The surface that this nanobody covered was a strand of the target, with a leucine between an acidic and a basic side chain, together with the end of a nearby helix. The target was UPF0102 protein H0T91_12725, from Actinomycetes.

Target sequence: MADGGTGRVGRGADGYVPGPHRPGRQEVGALGEDLAVAELEQQGMEILARNWRCKMGEIDIVALEAAGERRTLVFCEVKCRTGLAFGLPLESITHAKLRKLRHLAAHWLVTQQVHAQDIRLDAIGVVMLPGEPPALTHVRGIG

Starting nanobody: QVQLQESGGGLVQPGGSLRLSCAASGTTVSRSAMGWYRQAPGKERELVASIYSSGNTRYAESVEGRFTISRDNVKNTLYLQMNSLKPEDTAMYYCRDRLRGSWGQGTQVTVSS

Predicted starting complex, target first:
Amino acid sequence: MADGGTGRVGRGADGYVPGPHRPGRQEVGALGEDLAVAELEQQGMEILARNWRCKMGEIDIVALEAAGERRTLVFCEVKCRTGLAFGLPLESITHAKLRKLRHLAAHWLVTQQVHAQDIRLDAIGVVMLPGEPPALTHVRGIG
Amino acid sequence: QVQLQESGGGLVQPGGSLRLSCAASGTTVSRSAMGWYRQAPGKERELVASIYSSGNTRYAESVEGRFTISRDNVKNTLYLQMNSLKPEDTAMYYCRDRLRGSWGQGTQVTVSS
Repeated sequence: MADGGTGRVGRGADGYVPGPHRPGRQEVGALGEDLAVAELEQQGMEILARNWRCKMGEIDIVALEAAGERRTLVFCEVKCRTGLAFGLPLESITHAKLRKLRHLAAHWLVTQQVHAQDIRLDAIGVVMLPGEPPALTHVRGIG
Repeated sequence: QVQLQESGGGLVQPGGSLRLSCAASGTTVSRSAMGWYRQAPGKERELVASIYSSGNTRYAESVEGRFTISRDNVKNTLYLQMNSLKPEDTAMYYCRDRLRGSWGQGTQVTVSS
């Protein structure tokens, strides 16, 4: 009997993959977030929180950006893709998502008892294509 | 006021292990972003490991797989387990509350034959 329909490759990219691995959605998100953190750190920001969760939702990254005496708390959404079939990563950020992120940011500030003169919502899109270096796009001020 | 007191440093052979502790007051380690930093003579202080309130951790490439950051919420204490120590790990190690910007006084780790 020849291989059953998918026999040559035990599993493809759909969530469980024999080695060499194609990453699943959870692995892709974690890799993309690590790359986003590294990018913000390279820009001189200090990471104050990752994957902060409350019952209203989650904030991917909270960072502090200092430029001279101005200190800005940056609440950053990370979107990852391993292909472009569904458009660029940041095209999926809606007005409803922005409003939710503002509420989460306010809640984070109260919960952590941190006072901020300036806050900003940012987004980082990460495209990870096989065989290519990751491509990151950082949009400052998405709301 | 945030106070951070490190302990557990010392002299150890290459390949050995140490566990550093950081007792904290004036802050809650489980609700903050905590980190271990180190400074070797003549070098800039560098981030070694972080743990965030979510439990996520992050390590410098030079220590990944050898060091583990953790915390004890009951004792309000941050830890750094350092395994497979190398001479290049020799440094003064500092605990930091990254959210409050507070530093401990440091504990010396020396890895030498």

Every structure and every effect on binding that we will discuss came from computation, and none from experiment. Residues are numbered sequentially along each chain, without an antibody scheme. Each design is compared with the baseline, the best binder up to that point.

## Design 1

We begin with Ala33Phe/Tyr52Phe/Asn56Glu, which was predicted to be strongly deleterious. In the baseline, Ala33 in CDR1 rested on the target's Leu48. In CDR2, Tyr52 lay along target residues Ile47 to Arg50, and Asn56 hydrogen-bonded to Asn51. The variant could not be placed reliably, and any of the edits might have been responsible.

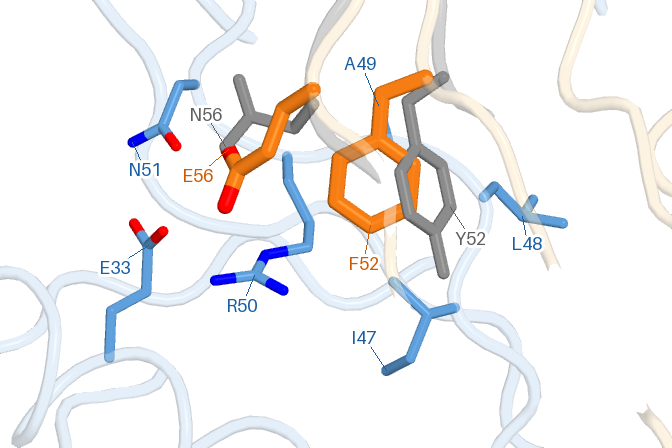
Tyr52Phe and Asn56Glu laid onto the baseline pose near the target's Ile47 to Asn51, with old side chains gray, new ones orange and target residues blue. Each close-up shows one of several predicted models, with close polar atoms joined by dashes; the text goes by what most predictions agree on, which may be fewer bonds.

## Design 2

With Arg31Ser/Asn56Tyr/Thr57Lys, the modelled interaction got much weaker. The binder's Arg31 had only grazed the target's Thr111 and Gln112, and Thr57 had grazed Arg50. Asn56 had the clearest contact to lose, its hydrogen bond, but no dependable pose emerged to show what had happened.

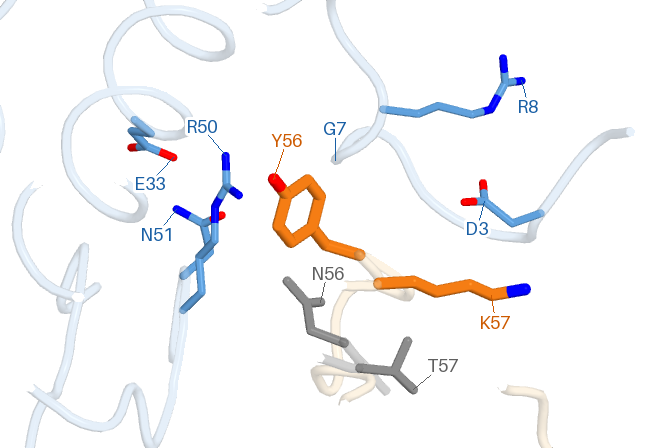
Asn56Tyr and Thr57Lys near the target's Arg8, Arg50 and Asn51.

## Design 3

Ser54Asp/Arg96Ile/Arg100Lys was predicted to be highly deleterious, and its placement was uncertain. Ser54 in CDR2 had hydrogen-bonded to the backbone of the target's Arg50. In CDR3, Arg96 had formed a salt bridge with the target's Glu46, and Arg100 had bonded to the backbone of Gln112. Isoleucine cannot form a salt bridge, though its share of the loss was unknown.

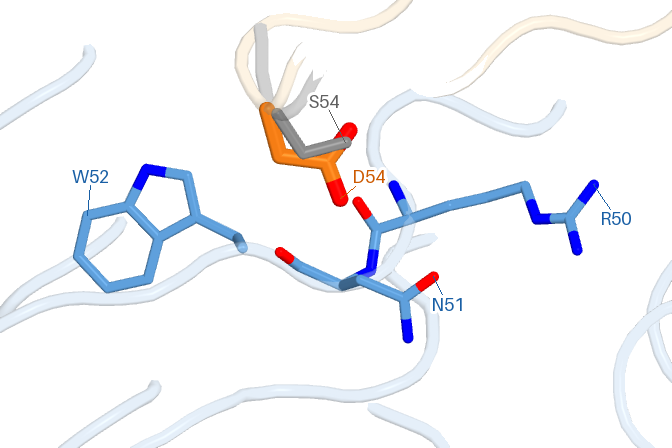
Ser54Asp laid onto the baseline pose beside the target's Arg50, Asn51 and Trp52.

## Design 4

Arg96Asn alone made the modelled interaction far weaker, leaving no trustworthy pose. Asparagine is polar, but it lacks the reach and charge that let arginine pair with the target's Glu46. That salt bridge was probably an anchor, which would also fit Design 3.

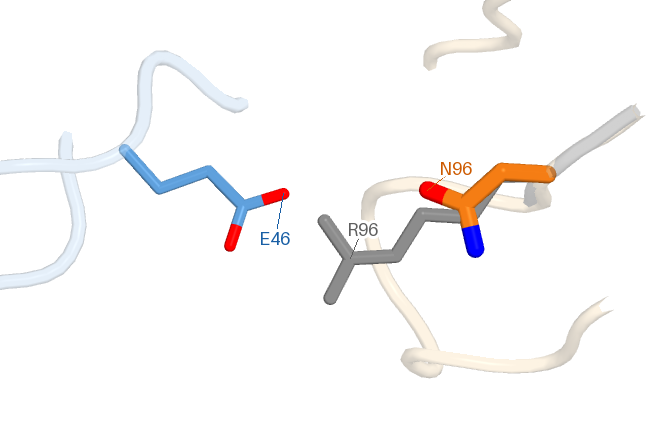
Arg96Asn laid onto the baseline pose opposite the target's Glu46.

## Design 5

For Tyr52Arg/Asn56Lys/Arg98Trp, the prediction was severely deleterious. Arg98 in CDR3 had also formed a salt bridge with the target's Glu46, which tryptophan could not do. The other edits added positive charge near the target's Arg50. Either change might explain the lack of a settled pose.

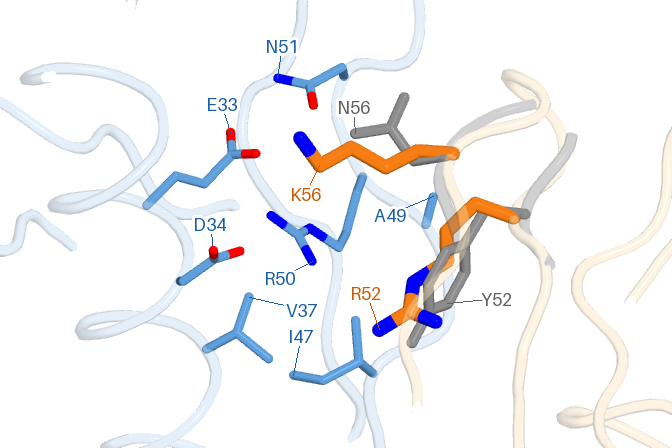
Tyr52Arg and Asn56Lys laid onto the baseline pose near the target's Ile47, Arg50 and Asn51.

## Design 6

Ala33Pro/Ser54Leu/Asn56Glu was predicted to be beneficial and became the baseline. Pro33 still sat against the target's Leu48. Leu54 gave up serine's hydrogen bond and leaned on the target's Trp52, a natural partner for a hydrophobic side chain. Glu56 lost the bond to Asn51 and merely brushed Arg50.

Elsewhere, the backbones of the binder's Arg31 and Leu99 gained hydrogen bonds to the target's Gln112 and Arg71, respectively, and Arg98 bonded to the backbone of Ile47. Some packing was lost, including that of Arg58 against the target's Val37. The gain belonged to the edits as a group.

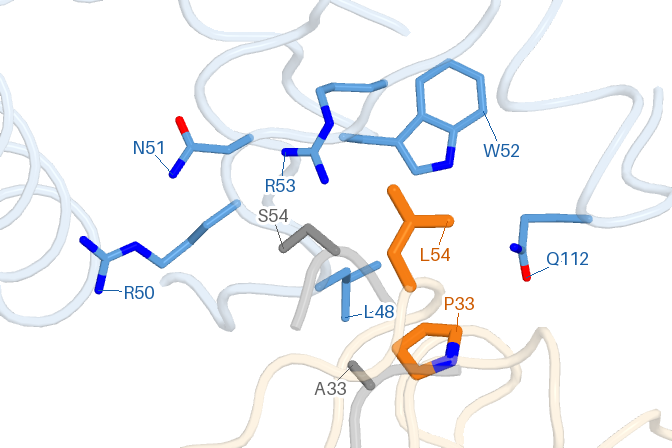
Ser54Leu and Ala33Pro with the target's Leu48, Trp52 and Arg53.

## Design 7

The modelled interaction became much weaker with Leu54Phe, and no reliable complex was found. Leucine had fitted against the target's Trp52. Phenylalanine is hydrophobic too, so the likelier difficulty was its larger, rigid ring.

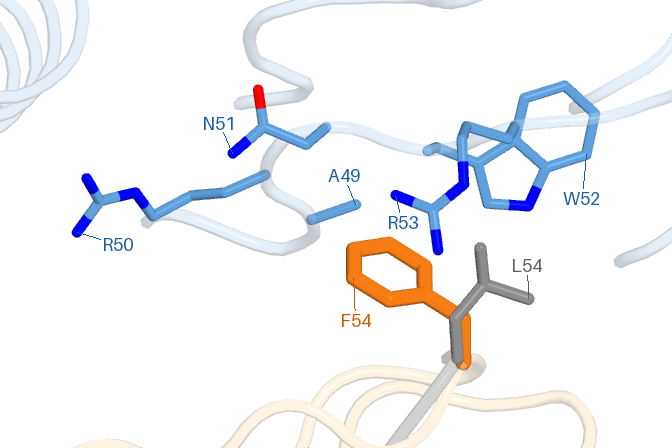
Leu54Phe laid onto the baseline pose near the target's Asn51, Trp52 and Arg53.

## Design 8

With Arg58Asp/Tyr59Glu/Arg98Lys, the modelled interaction got stronger, and all three edits were carried forward. Arg58 in CDR2 had paired with the target's Glu41, but in the starting design it had also sat near the like-charged Arg50. Asp58 made Arg50 its salt-bridge partner. Position 59 had no steady contact before or after.

Lys98 kept the bond to the backbone of the target's Ile47 while lying against Glu46 and forming a salt bridge with it. The binder's framework Tyr37 gained a hydrogen bond to Glu46, while Leu99 lost touch with the target's Leu73. Better charge matching was a plausible reason for the gain, though no edit was tested alone.

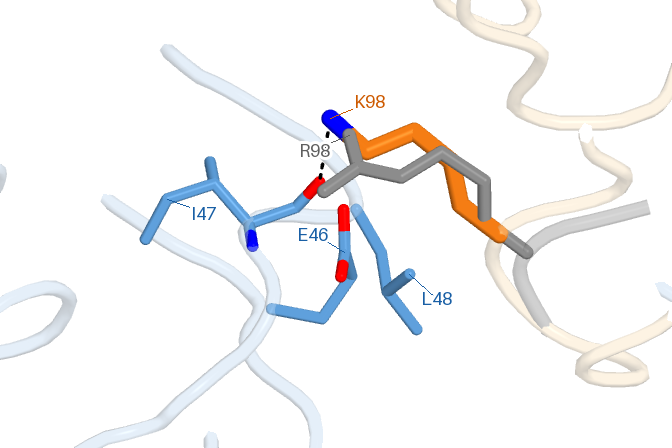
Arg98Lys beside the target's Glu46, Ile47 and Leu48.

## Design 9

Thr57Tyr was predicted to be neutral, so the baseline stayed. Threonine had no lasting target contact. The pose shifted, but tyrosine only skimmed Arg8 in a target loop, apparently too little to matter.

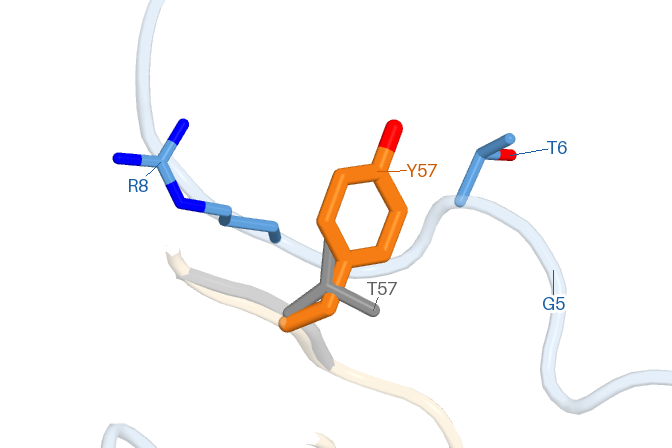
Thr57Tyr near the target's Gly5, Thr6 and Arg8, with the old binder laid onto the new pose.

## Design 10

Ser53Ala/Asp58Ile/Leu99Phe sharply weakened the modelled interaction. Ser53 had been marginal, but Asp58 had held the salt bridge to the target's Arg50. Leu99 in CDR3 had nestled among the target's Leu48, Trp108, Gln112 and Val114. Lost charge or crowding in that largely hydrophobic patch could have contributed, but the pose was too uncertain to tell.

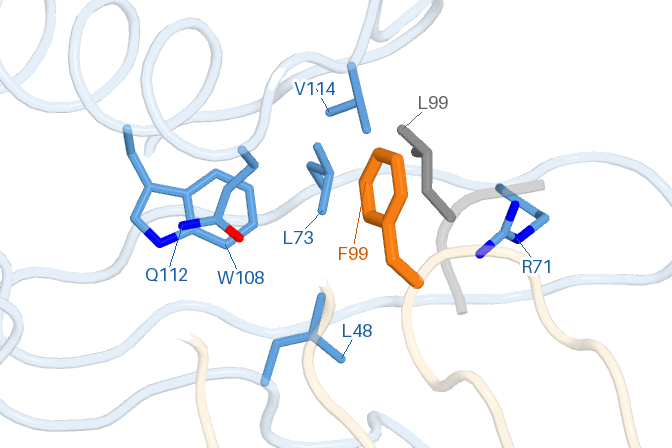
Leu99Phe among the target's Leu48, Trp108, Gln112 and Val114.

## Design 11

On its own, Tyr52Thr was predicted to be strongly deleterious, with no convincing pose. Tyrosine's broad ring had covered the target strand from Ile47 to Arg50. A short, branched threonine presumably could not replace that surface.

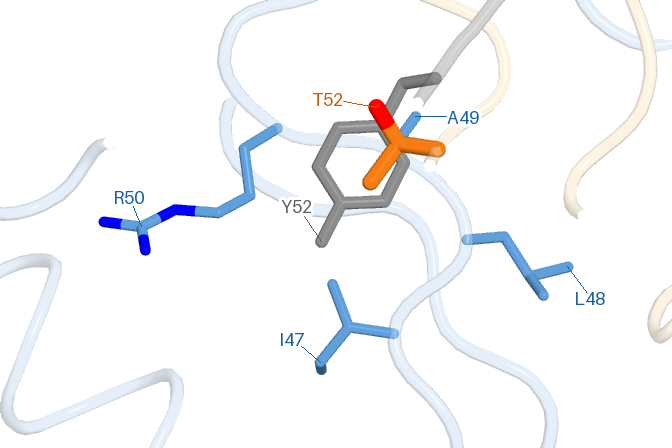
Tyr52Thr over the target's Ile47, Leu48, Ala49 and Arg50.

## Design 12

Pro33Arg/Lys98Glu/Leu99Arg left the modelled interaction far weaker and the binder without a clear position. Pro33 and Leu99 had both touched the target's hydrophobic Leu48, and both became charged. Glu98 put an acid where lysine had paired with the target's Glu46. Each was a plausible mismatch.

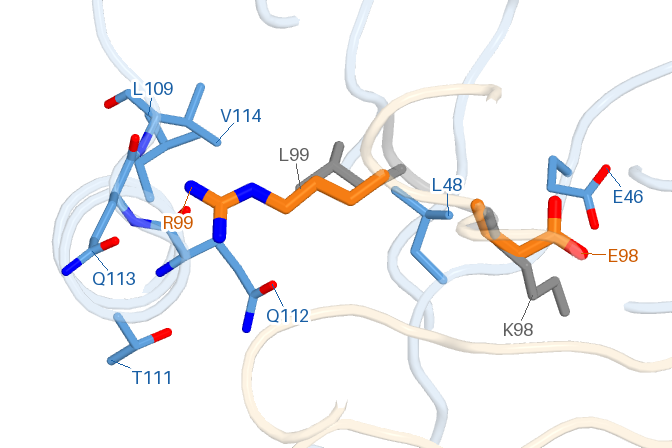
Leu99Arg and Lys98Glu laid onto the baseline pose near the target's Glu46, Leu48 and Gln112.

## Design 13

The predicted effect of Arg100Glu was deleterious. Arginine had donated a hydrogen bond to the backbone of the target's Gln112, which glutamate's carboxylate cannot do. The pose shifted, Glu100 made only glancing contact with the target's Arg71, and the binder's Leu99 came away from Gln112. Arg100 therefore seemed to help hold CDR3 against the end of the helix.

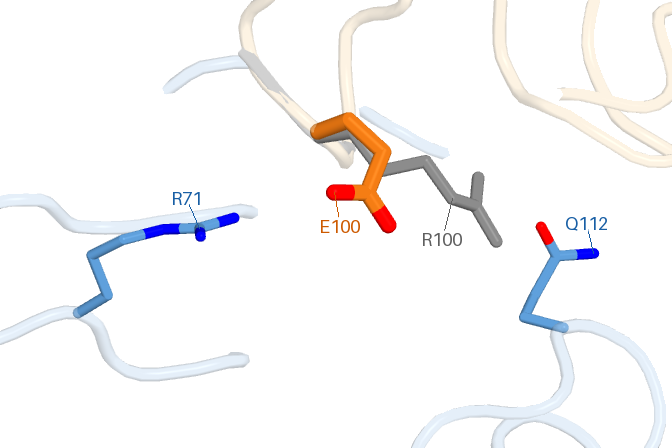
Arg100Glu with the target's Arg71 and Gln112.

## Design 14

Lys98Leu made the modelled interaction much weaker, and the complex could not be modelled with confidence. Leucine offered hydrocarbon for packing, but nothing to replace lysine's salt bridge to the target's Glu46 or its bond to the Ile47 backbone. A basic side chain appeared necessary here, consistent with the designs carrying tryptophan or glutamate.

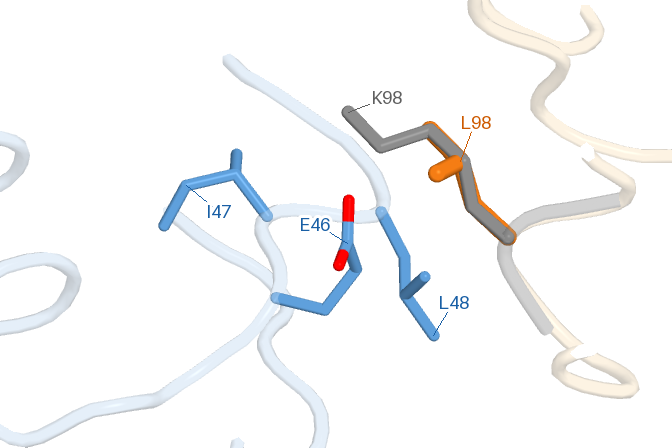
Lys98Leu laid onto the baseline pose beside the target's Glu46, Ile47 and Leu48.

## Design 15

Glu56Asn was predicted to be beneficial and gave a new baseline. Glutamate had only brushed the target's Arg50 and Asn51. The restored asparagine, whose amide can donate a hydrogen bond, now bonded to the backbone of Arg50. This suggested that Design 6 had gained despite its glutamate.

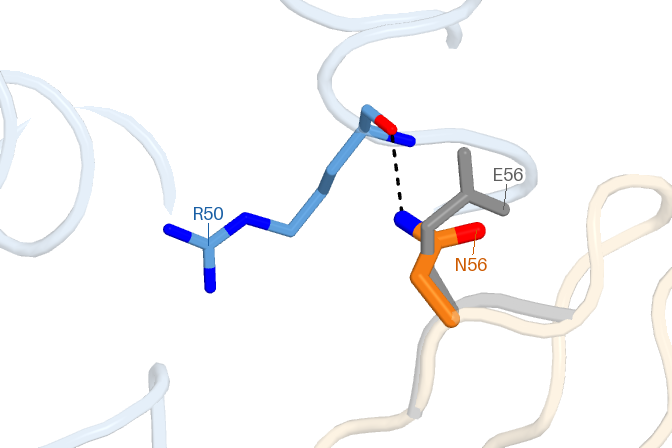
Glu56Asn beside the target's Arg50, with the old binder laid onto the new pose.

## Design 16

Under Ser32Tyr/Tyr52His/Asp58Leu, the modelled interaction weakened greatly, and no pose was dependable. Ser32 had scarcely reached the target's Gln112. Histidine offered a smaller ring to the strand that Tyr52 had covered, and leucine removed the charge with which Asp58 had engaged the target's Arg50. Their effects could not be separated.

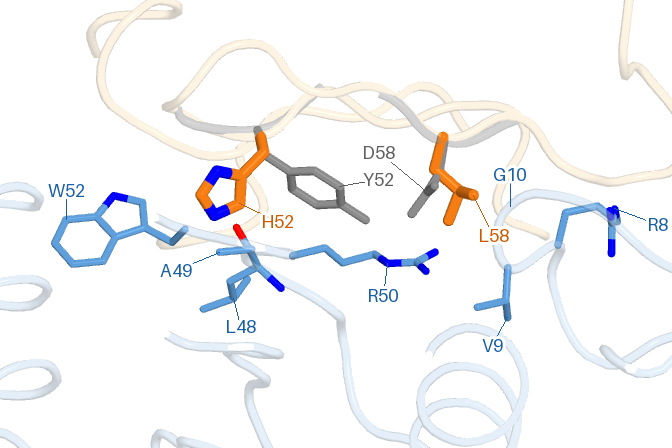
Tyr52His and Asp58Leu laid onto the baseline pose near the target's Leu48, Ala49 and Arg50.

## Design 17

Glu59Asp left the modelled interaction essentially unchanged and was not kept. Glutamate had lightly touched the target's Arg8, and the shorter aspartate made no steady contact. That touch apparently contributed little.

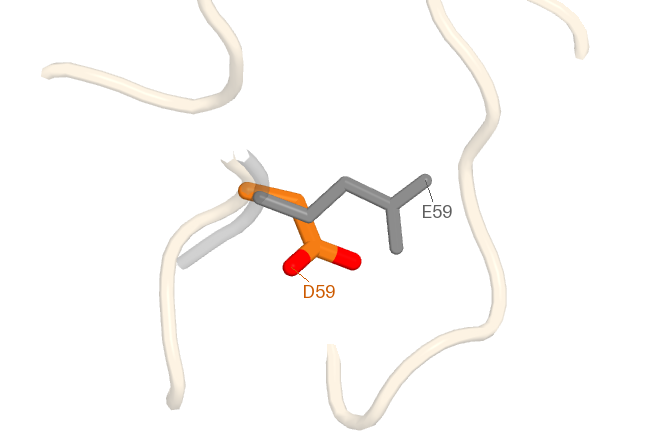
Glu59Asp, with no target residue close enough to be drawn.

## Design 18

Arg31Trp/Tyr52Lys/Ser53Trp was predicted to be heavily deleterious. Arg31 had bonded to the target's Gln112 through its backbone, and Ser53 had sat at the fringe of Trp52 and Gln112. The variant added bulk at both positions and removed the Tyr52 ring. With no credible pose, the cause stayed open, although losing that ring had been enough in Design 11.

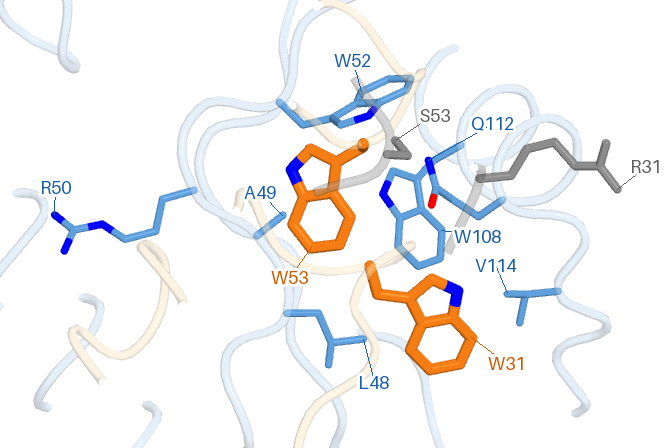
Ser53Trp and Arg31Trp near the target's Trp52, Trp108 and Gln112.

## What the predictions favored

The best binder overall was Design 15, which carried Ala33Pro/Ser54Leu/Arg58Asp/Tyr59Glu/Arg98Lys relative to the start. Its modelled interaction was far stronger than the original's, and its interface was predicted with confidence.

Final sequence: QVQLQESGGGLVQPGGSLRLSCAASGTTVSRSPMGWYRQAPGKERELVASIYSLGNTDEAESVEGRFTISRDNVKNTLYLQMNSLKPEDTAMYYCRDKLRGSWGQGTQVTVSS

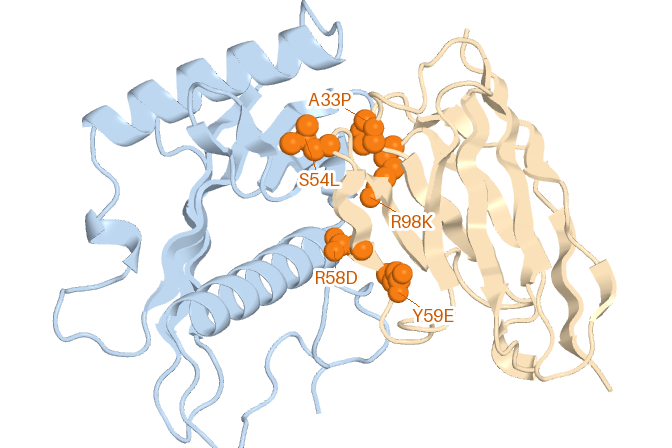
The whole final complex, with the target pale blue, the binder pale orange and the side chains that differ from the start as orange spheres.

The predictions favored matching the charges along the target strand. Its Glu46 was met by the binder's Arg96 and Lys98, supported by Tyr37, and its Arg50 by an acid at binder position 58 and an asparagine at 56. Framework Glu61 and Glu64 also paired with the target's Arg8, though neither was tested.

Hydrophobic contacts favored a close fit: Tyr52 across the strand, a compact residue such as proline at 33 against the target's Leu48, leucine at 54 against Trp52 and Arg53, and Leu99 in the patch around Trp108. The preferences at 33 and 99 rested only on combined edits. Arg100 supplied a hydrogen-bond donor for the target's Gln112 backbone, while binder positions 57 and 59 tolerated the single edits tried.

The changes to avoid, by these predictions, were removing the positive charge at binder position 96 or 98, shrinking Tyr52, enlarging Leu54 to phenylalanine, and placing glutamate at 56 or 100.